# Edits to a helical minibinder against a response regulator receiver domain

Target, a response regulator receiver domain-containing protein from Alphaproteobacteria: MTDQPLITIVDDDAGIRSSLDGLVRSLGYRVALFDSAEGFLESQAASECDCVVSDVQMPGGMTGIELISALKATGRTVPIILISAFTGQDARAEAQKAGAYCALRKPFDGEDLVTCIERALTD

Starting minibinder, 90 residues: SPGYKFRLSSRIEQVLEVLEDMARKALPDDEAALRIILEILKRSSKRLERNLFEQVEKGEISEEEALEEIERAHSRFSGFLKELKEIFRQ

Computed backbone of the complex, before any changes:
């Protein structure tokens, strides 16, 4: 058990990727960063990661909800945490119906993300 | 000018057709997975079109910049679809 859990972060915003990278590494986890769902899905991290943290809205590509669908289609069952500026009453329900492990509204406290990640890793 | 909308839509449709063909070649025997991937491609293309029209109308980007975004989307999806066959075999 020498390998720490690998957490993937998928977000097209470089500042958010950098902030989440620092937060998650401070917990002792390994991190893989992607600016798109497509880049993540074609990578080795897609088969190796223990948890995915993804933004929902990524212009010009798959949404985080569609990423859940694509992972399901490939037969992978990894917990996915979605981050969104939920704009309607049904957005959280849609994320949970799609299979998100957690759904967080922007702006969110770092402690809430940490709680979601740690629960996802322990079941 | 409404002329740019036709040109952007035409290019998006051309790219979508290429990507759908790639998906069918990558998943010839898995109709359920193929259907999911095709729906993602279709929804993504409509979302891209809407976003680019809005940005050009607001003057946030030029038509040339919008065409570049279409090519970037093409490249990202192509990369994923080229690996899709290997992903399903793993």
């Amino acid at each position: 058990m020498t390998d720490q859990p690998l957490i993937t972060i998928v977000d097209d915003d470089a500042g958010i990727r950098s902030s989440l990278d620092g937060l998650v590494r401070s917990l002792g986890y390994r991190v893989a960063l992607f600016d798109s769902a497509e880049g993540f899905l074609e990578s080795q991290a897609a088969s190796e990661c223990d948890c995915v943290v993804s933004d929902v809205q990524m212009p010009g590509g798959m949404t985080g909800i569609e990423l859940i669908s694509a992972l399901k289609a490939t037969g992978r069952t990894v917990p996915i945490i979605l981050i969104s500026a939920f704009t309607g009453q049904d957005a959280r329900a849609e994320a949970q119906k799609a299979g998100a492990y957690c759904a967080l509204r922007k702006p969110f406290d770092g402690e809430d993300l940490v709680t979601c990640i740690e629960r996802a890793l322990t079941d | 000018s409404p002329g740019y909308k036709f040109r952007l839509s035409s290019r998006i449709e051309q790219v979508l057709e290429v990507l759908e063909d790639m998906a069918r070649k990558a998943l010839p025997d898995d109709e359920a997975a193929l259907r999911i991937i095709l729906e993602i491609l279709k929804r993504s293309s409509k979302r891209l079109e809407r976003n680019l029209f809005e940005q050009v109308e607001k003057g946030e980007i030029s038509e040339e910049e919008a065409l570049e975004e279409i090519e970037r989307a093409h490249s990202r999806f192509s990369g994923f679809l080229k690996e899709l066959k290997e992903i399903f075999r793993q």

The target site combines acidic helix residues (E38, E42, E66), a largely nonpolar patch (L41, M62, A70, A73, T74) and a loop running from P59 to T63. The binder meets it with I36, I40 and R47 on helix 2, and R76, F77, F80, E83, I87 and F88 on helix 3. Every structure here is predicted, and every outcome is inferred from those structures without measurement.

Each step edits the baseline, the best binder so far.

## Step 1: A to F at position 33

Changing A to F at position 33 gives a large predicted loss. On helix 2, A33 only grazes target A73, and with F33 the binder cannot be placed reliably. The ring probably lacks room here.

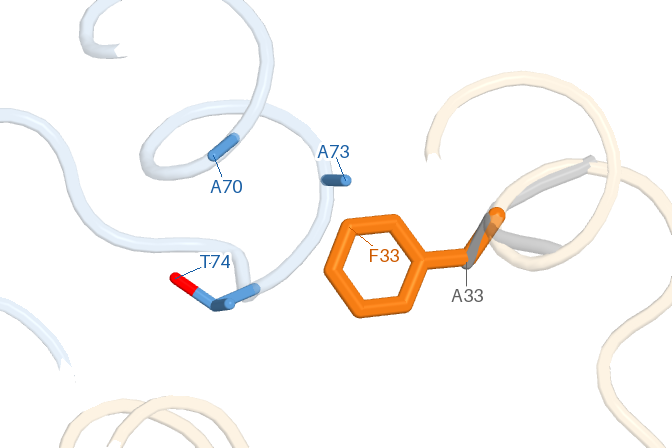
A to F at position 33, overlaid on the earlier pose, with the old side chain gray, the new one orange and target A70, A73 and T74 blue. These views use one predicted model apiece and draw its polar contacts as dashes; the description keeps to bonds found in a majority of the models.

## Step 2: R to S at position 47, F to N at position 77

Together, R to S at position 47 and F to N at position 77 are predicted to be severely damaging. Binder R47 hydrogen-bonds to the target G61 backbone and forms a salt bridge with target E66, while binder F77 rests against target E38, G61 and M62. The variant has no dependable binding mode. Short polar side chains plausibly fill neither role, but their effects cannot be separated.

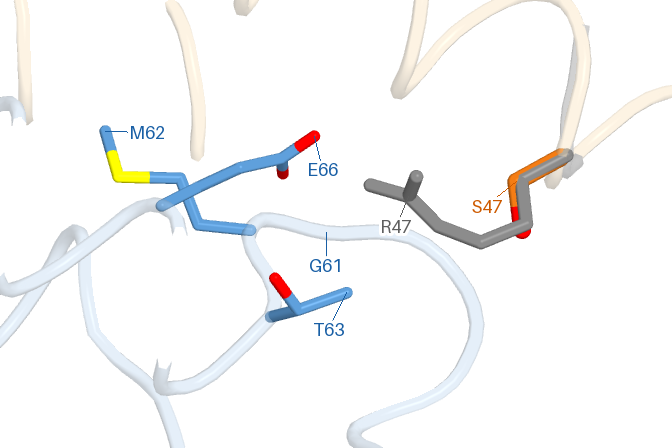
R to S at position 47, overlaid on the earlier pose beside target G61, M62, T63 and E66.

## Step 3: E to K at position 83

A large predicted gain follows from E to K at position 83. Both side chains lie against target E42, so the likely cause is the replacement of charge repulsion with attraction. Elsewhere, binder I37 gains contact with target A70, and binder L84 with target T74. K83 enters the baseline.

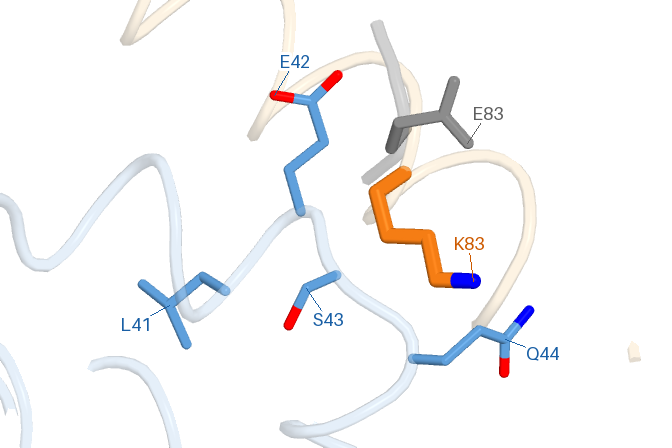
E to K at position 83, with target L41, E42, S43 and Q44.

## Step 4: G to E at position 79

The variant with G to E at position 79 is far inferior by the score. G79 on helix 3 scarcely reaches target E42, whereas E79 brings a negative charge close to it, probably causing repulsion. Binder I36 also loses contact with target A73.

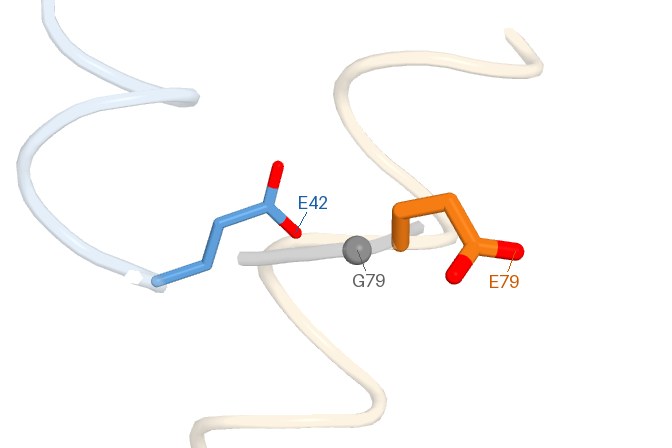
G to E at position 79, with target E42.

## Step 5: G to Y at position 79, F to T at position 80

Combining G to Y at position 79 with F to T at position 80 produces a large predicted loss. Binder F80 normally covers target E38, L41 and M62, and no convincing complex emerges for the variant. Lost aromatic packing, crowding by tyrosine or both could be responsible.

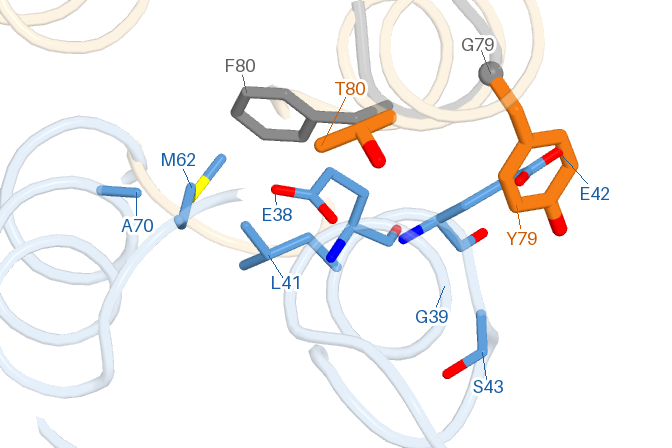
G to Y at position 79 and F to T at position 80, overlaid on the earlier pose near target E38, L41, E42 and M62.

## Step 6: R to N at position 47, R to S at position 76

R to N at position 47 with R to S at position 76 is predicted to be highly damaging. In the baseline, binder R76 forms a salt bridge with target E38 and a hydrogen bond to the target G60 backbone, much as binder R47 does with target E66 and G61. Without these arginines the binder's placement is uncertain, presumably because the replacements lack their charge and reach.

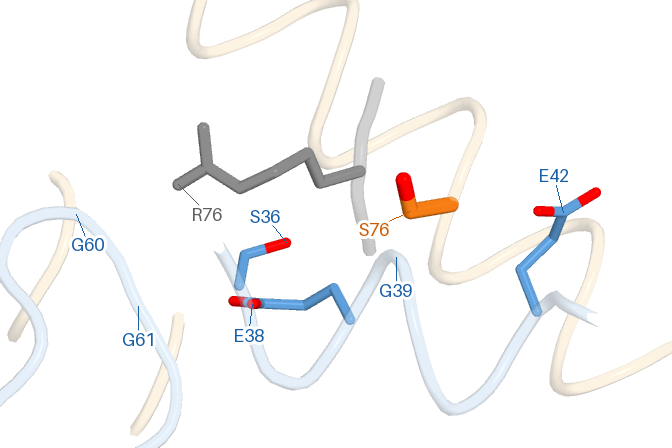
R to S at position 76, with target S36, E38, G60 and G61.

## Step 7: R to Y at position 47, G to E at position 79

Pairing R to Y at position 47 with G to E at position 79 brings a large predicted loss. No reliable complex is obtained. Tyrosine cannot form the salt bridge with target E66, but binder E79 is already very costly alone, so the share due to Y47 is unknown.

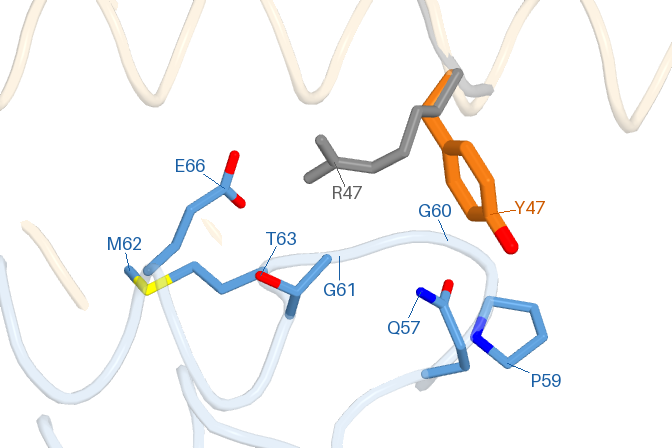
R to Y at position 47, overlaid on the earlier pose near target P59, G61, T63 and E66.

## Step 8: A to V at position 23

By the score, A to V at position 23 is inferior. Neither residue at this helix 1 position contacts the target consistently, so contacts do not explain the result. Valine's weaker preference for helices may contribute.

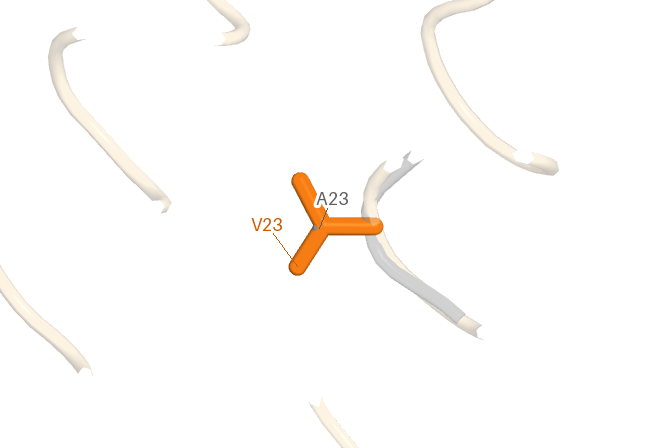
A to V at position 23, with no target residue near enough to draw.

## Step 9: R to N at position 43

Changing R to N at position 43 is predicted to be advantageous. Both side chains merely brush target E66 from helix 2, leaving the improvement unexplained by contacts. N43 joins K83 in the baseline.

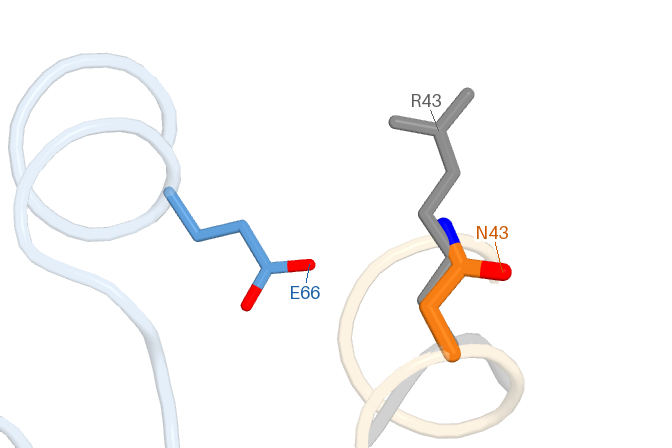
R to N at position 43, with target E66.

## Step 10: R to Q at position 76

R to Q at position 76 yields a predicted loss. Glutamine still lies against target E38 and adds a hydrogen bond to target S36, but gives up the salt bridge with target E38 and the bond to the target G60 backbone. The new neutral bond apparently does not compensate.

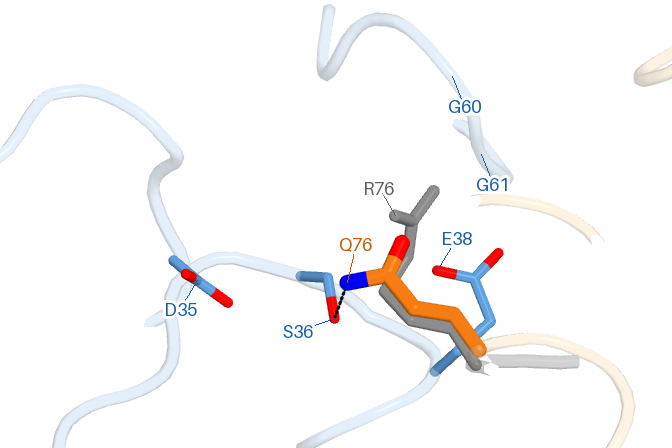
R to Q at position 76, with target S36, E38 and G60.

## Step 11: K to E at position 5, F to M at position 77

With K to E at position 5 and F to M at position 77, the design is far inferior by the score. Position 5, on helix 1, has no persistent target contact in either form. M77 keeps target E38 and M62 but loses G61. The contact of binder I37 with target A70 and the salt bridge of binder R76 also disappear. Losing the ring may loosen the interface, although the charge reversal could contribute too.

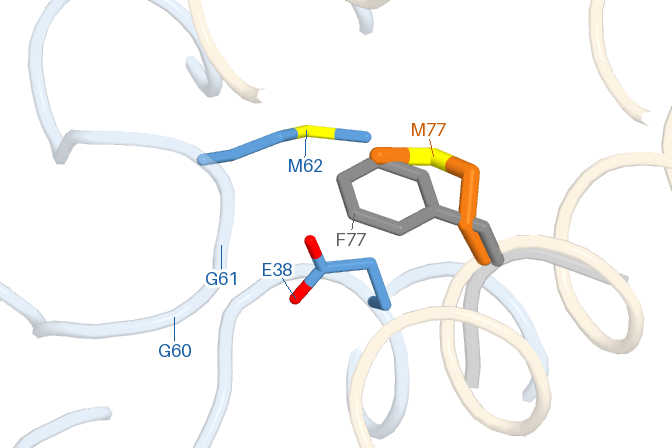
F to M at position 77, with target E38, G60, G61 and M62.

## Step 12: R to S at position 76

On its own, R to S at position 76 is predicted to be damaging. Serine touches target E38 but retains neither the salt bridge nor the hydrogen bond to target G60. As with glutamine, contact with the acid seems insufficient without arginine's polar interactions.

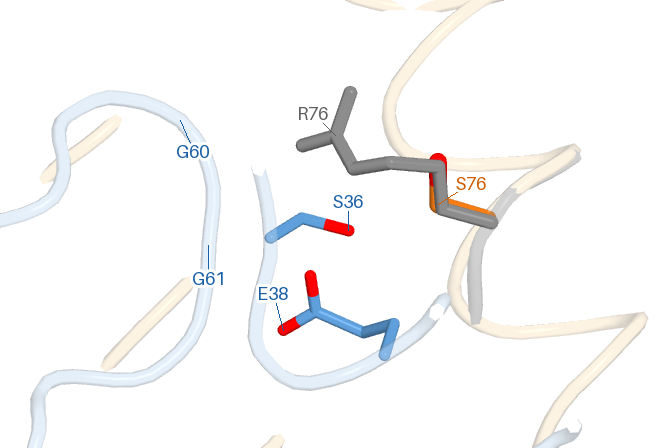
R to S at position 76, with target S36, E38, G60 and G61.

## Step 13: E to P at position 31, N to L at position 51

E to P at position 31 and N to L at position 51 together give a predicted gain. Both lie on helix 2, where position 31 makes no lasting target contact before or after. N51 only skims target P59, whereas L51 packs against it, a natural match of nonpolar side chains. That contact may explain the gain, but neither edit is tested alone. Both enter the baseline.

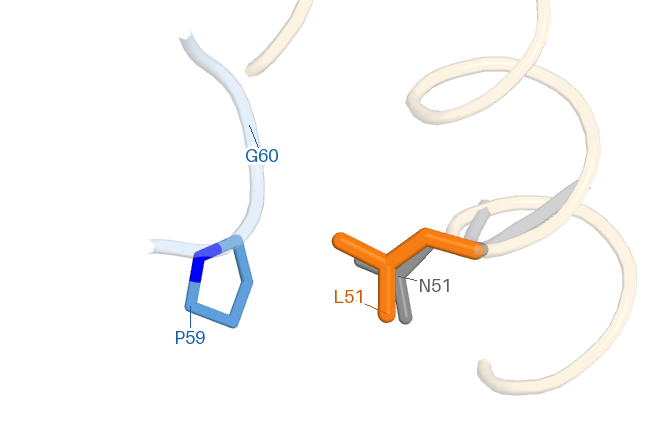
N to L at position 51, with target P59 and G60.

## Step 14: G to D at position 79

A large predicted loss accompanies G to D at position 79. Aspartate presses against target E42, which glycine hardly touches. As with glutamate, adjacent negative charges are the probable cause.

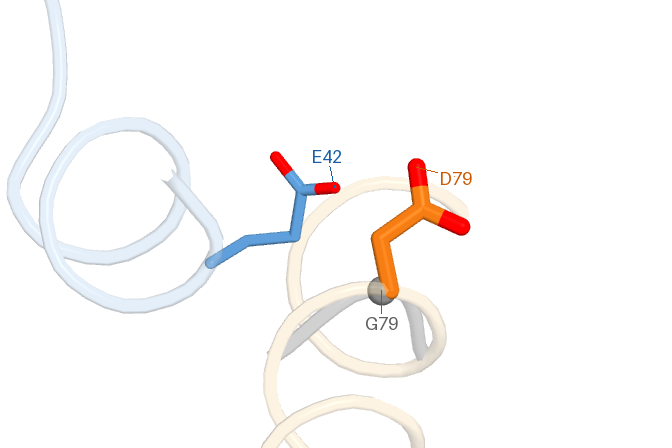
G to D at position 79, with target E42.

## Step 15: R to N at position 47

Alone, R to N at position 47 is inferior by the score. Asparagine makes no stable target contact, forfeiting the bonds to target G61 and E66, and binder I37 loses target A70. The shorter side chain seems unable to span the gap.

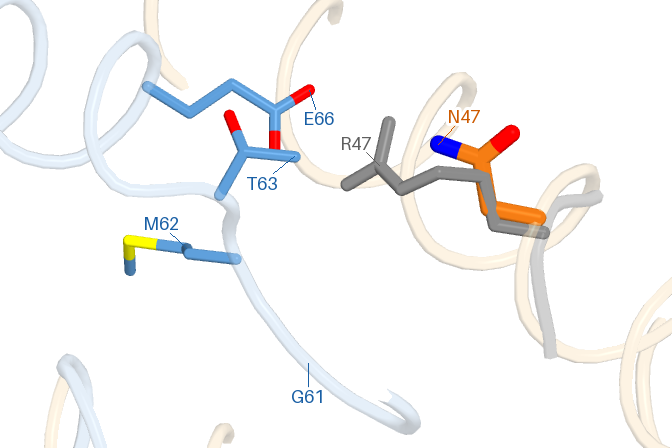
R to N at position 47, with target G61, M62, T63 and E66.

## Step 16: G to N at position 79

G to N at position 79 is predicted to be damaging. Like aspartate, asparagine sits against target E42, but it is neutral and costs less. This suggests that added bulk is unfavorable here and that negative charge compounds the penalty.

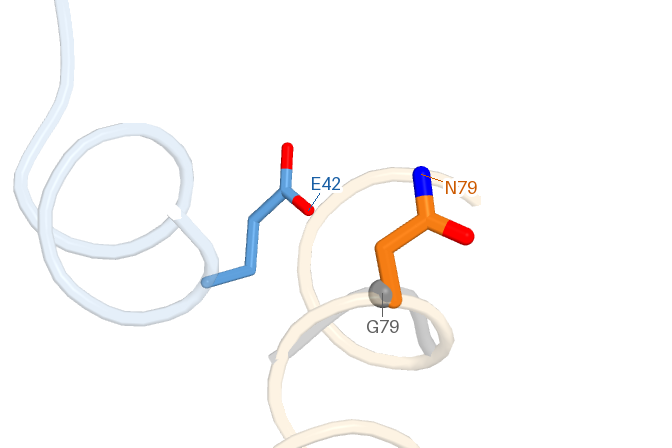
G to N at position 79, with target E42.

## The final design and what the target favors

The best design is the baseline from step 13, far superior to the start by the score and with a confidently predicted interface. It carries E to P at position 31, R to N at position 43, N to L at position 51 and E to K at position 83.

Final sequence: SPGYKFRLSSRIEQVLEVLEDMARKALPDDPAALRIILEILKNSSKRLERLLFEQVEKGEISEEEALEEIERAHSRFSGFLKKLKEIFRQ

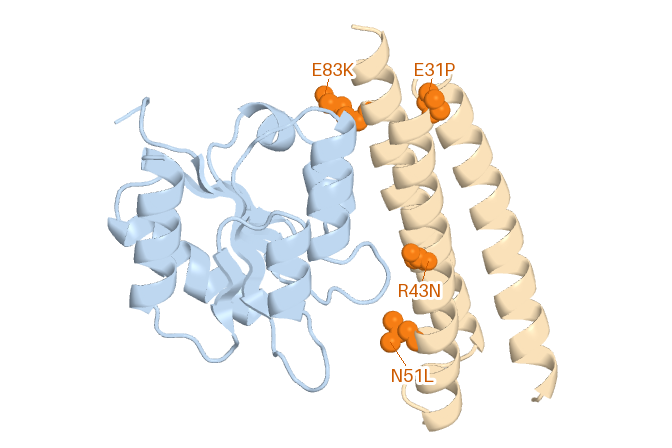
The final complex, with the target pale blue, the binder pale orange and side chains that differ from the start as orange spheres.

The predictions favor long, positively charged side chains facing the target's acids. Binder R47 and R76 pair with target E66 and E38 while bonding to the loop backbone, and binder K83 lies against target E42. Aromatic F77 and F80 on the binder cover the area around target M62. Binder I36, I37, I40, L84 and F88 supply nonpolar packing along the target helix from E66 to T74. Binder L51, favored together with P31, extends the interface to target P59.

The predictions also favor keeping binder A33 and G79 small, retaining A23, and using asparagine over arginine at the peripheral position 43. They disfavor shortening the arginines at positions 47 and 76, replacing the central phenylalanines (tested only in paired edits), and especially placing an acid at position 79 or 83, beside target E42.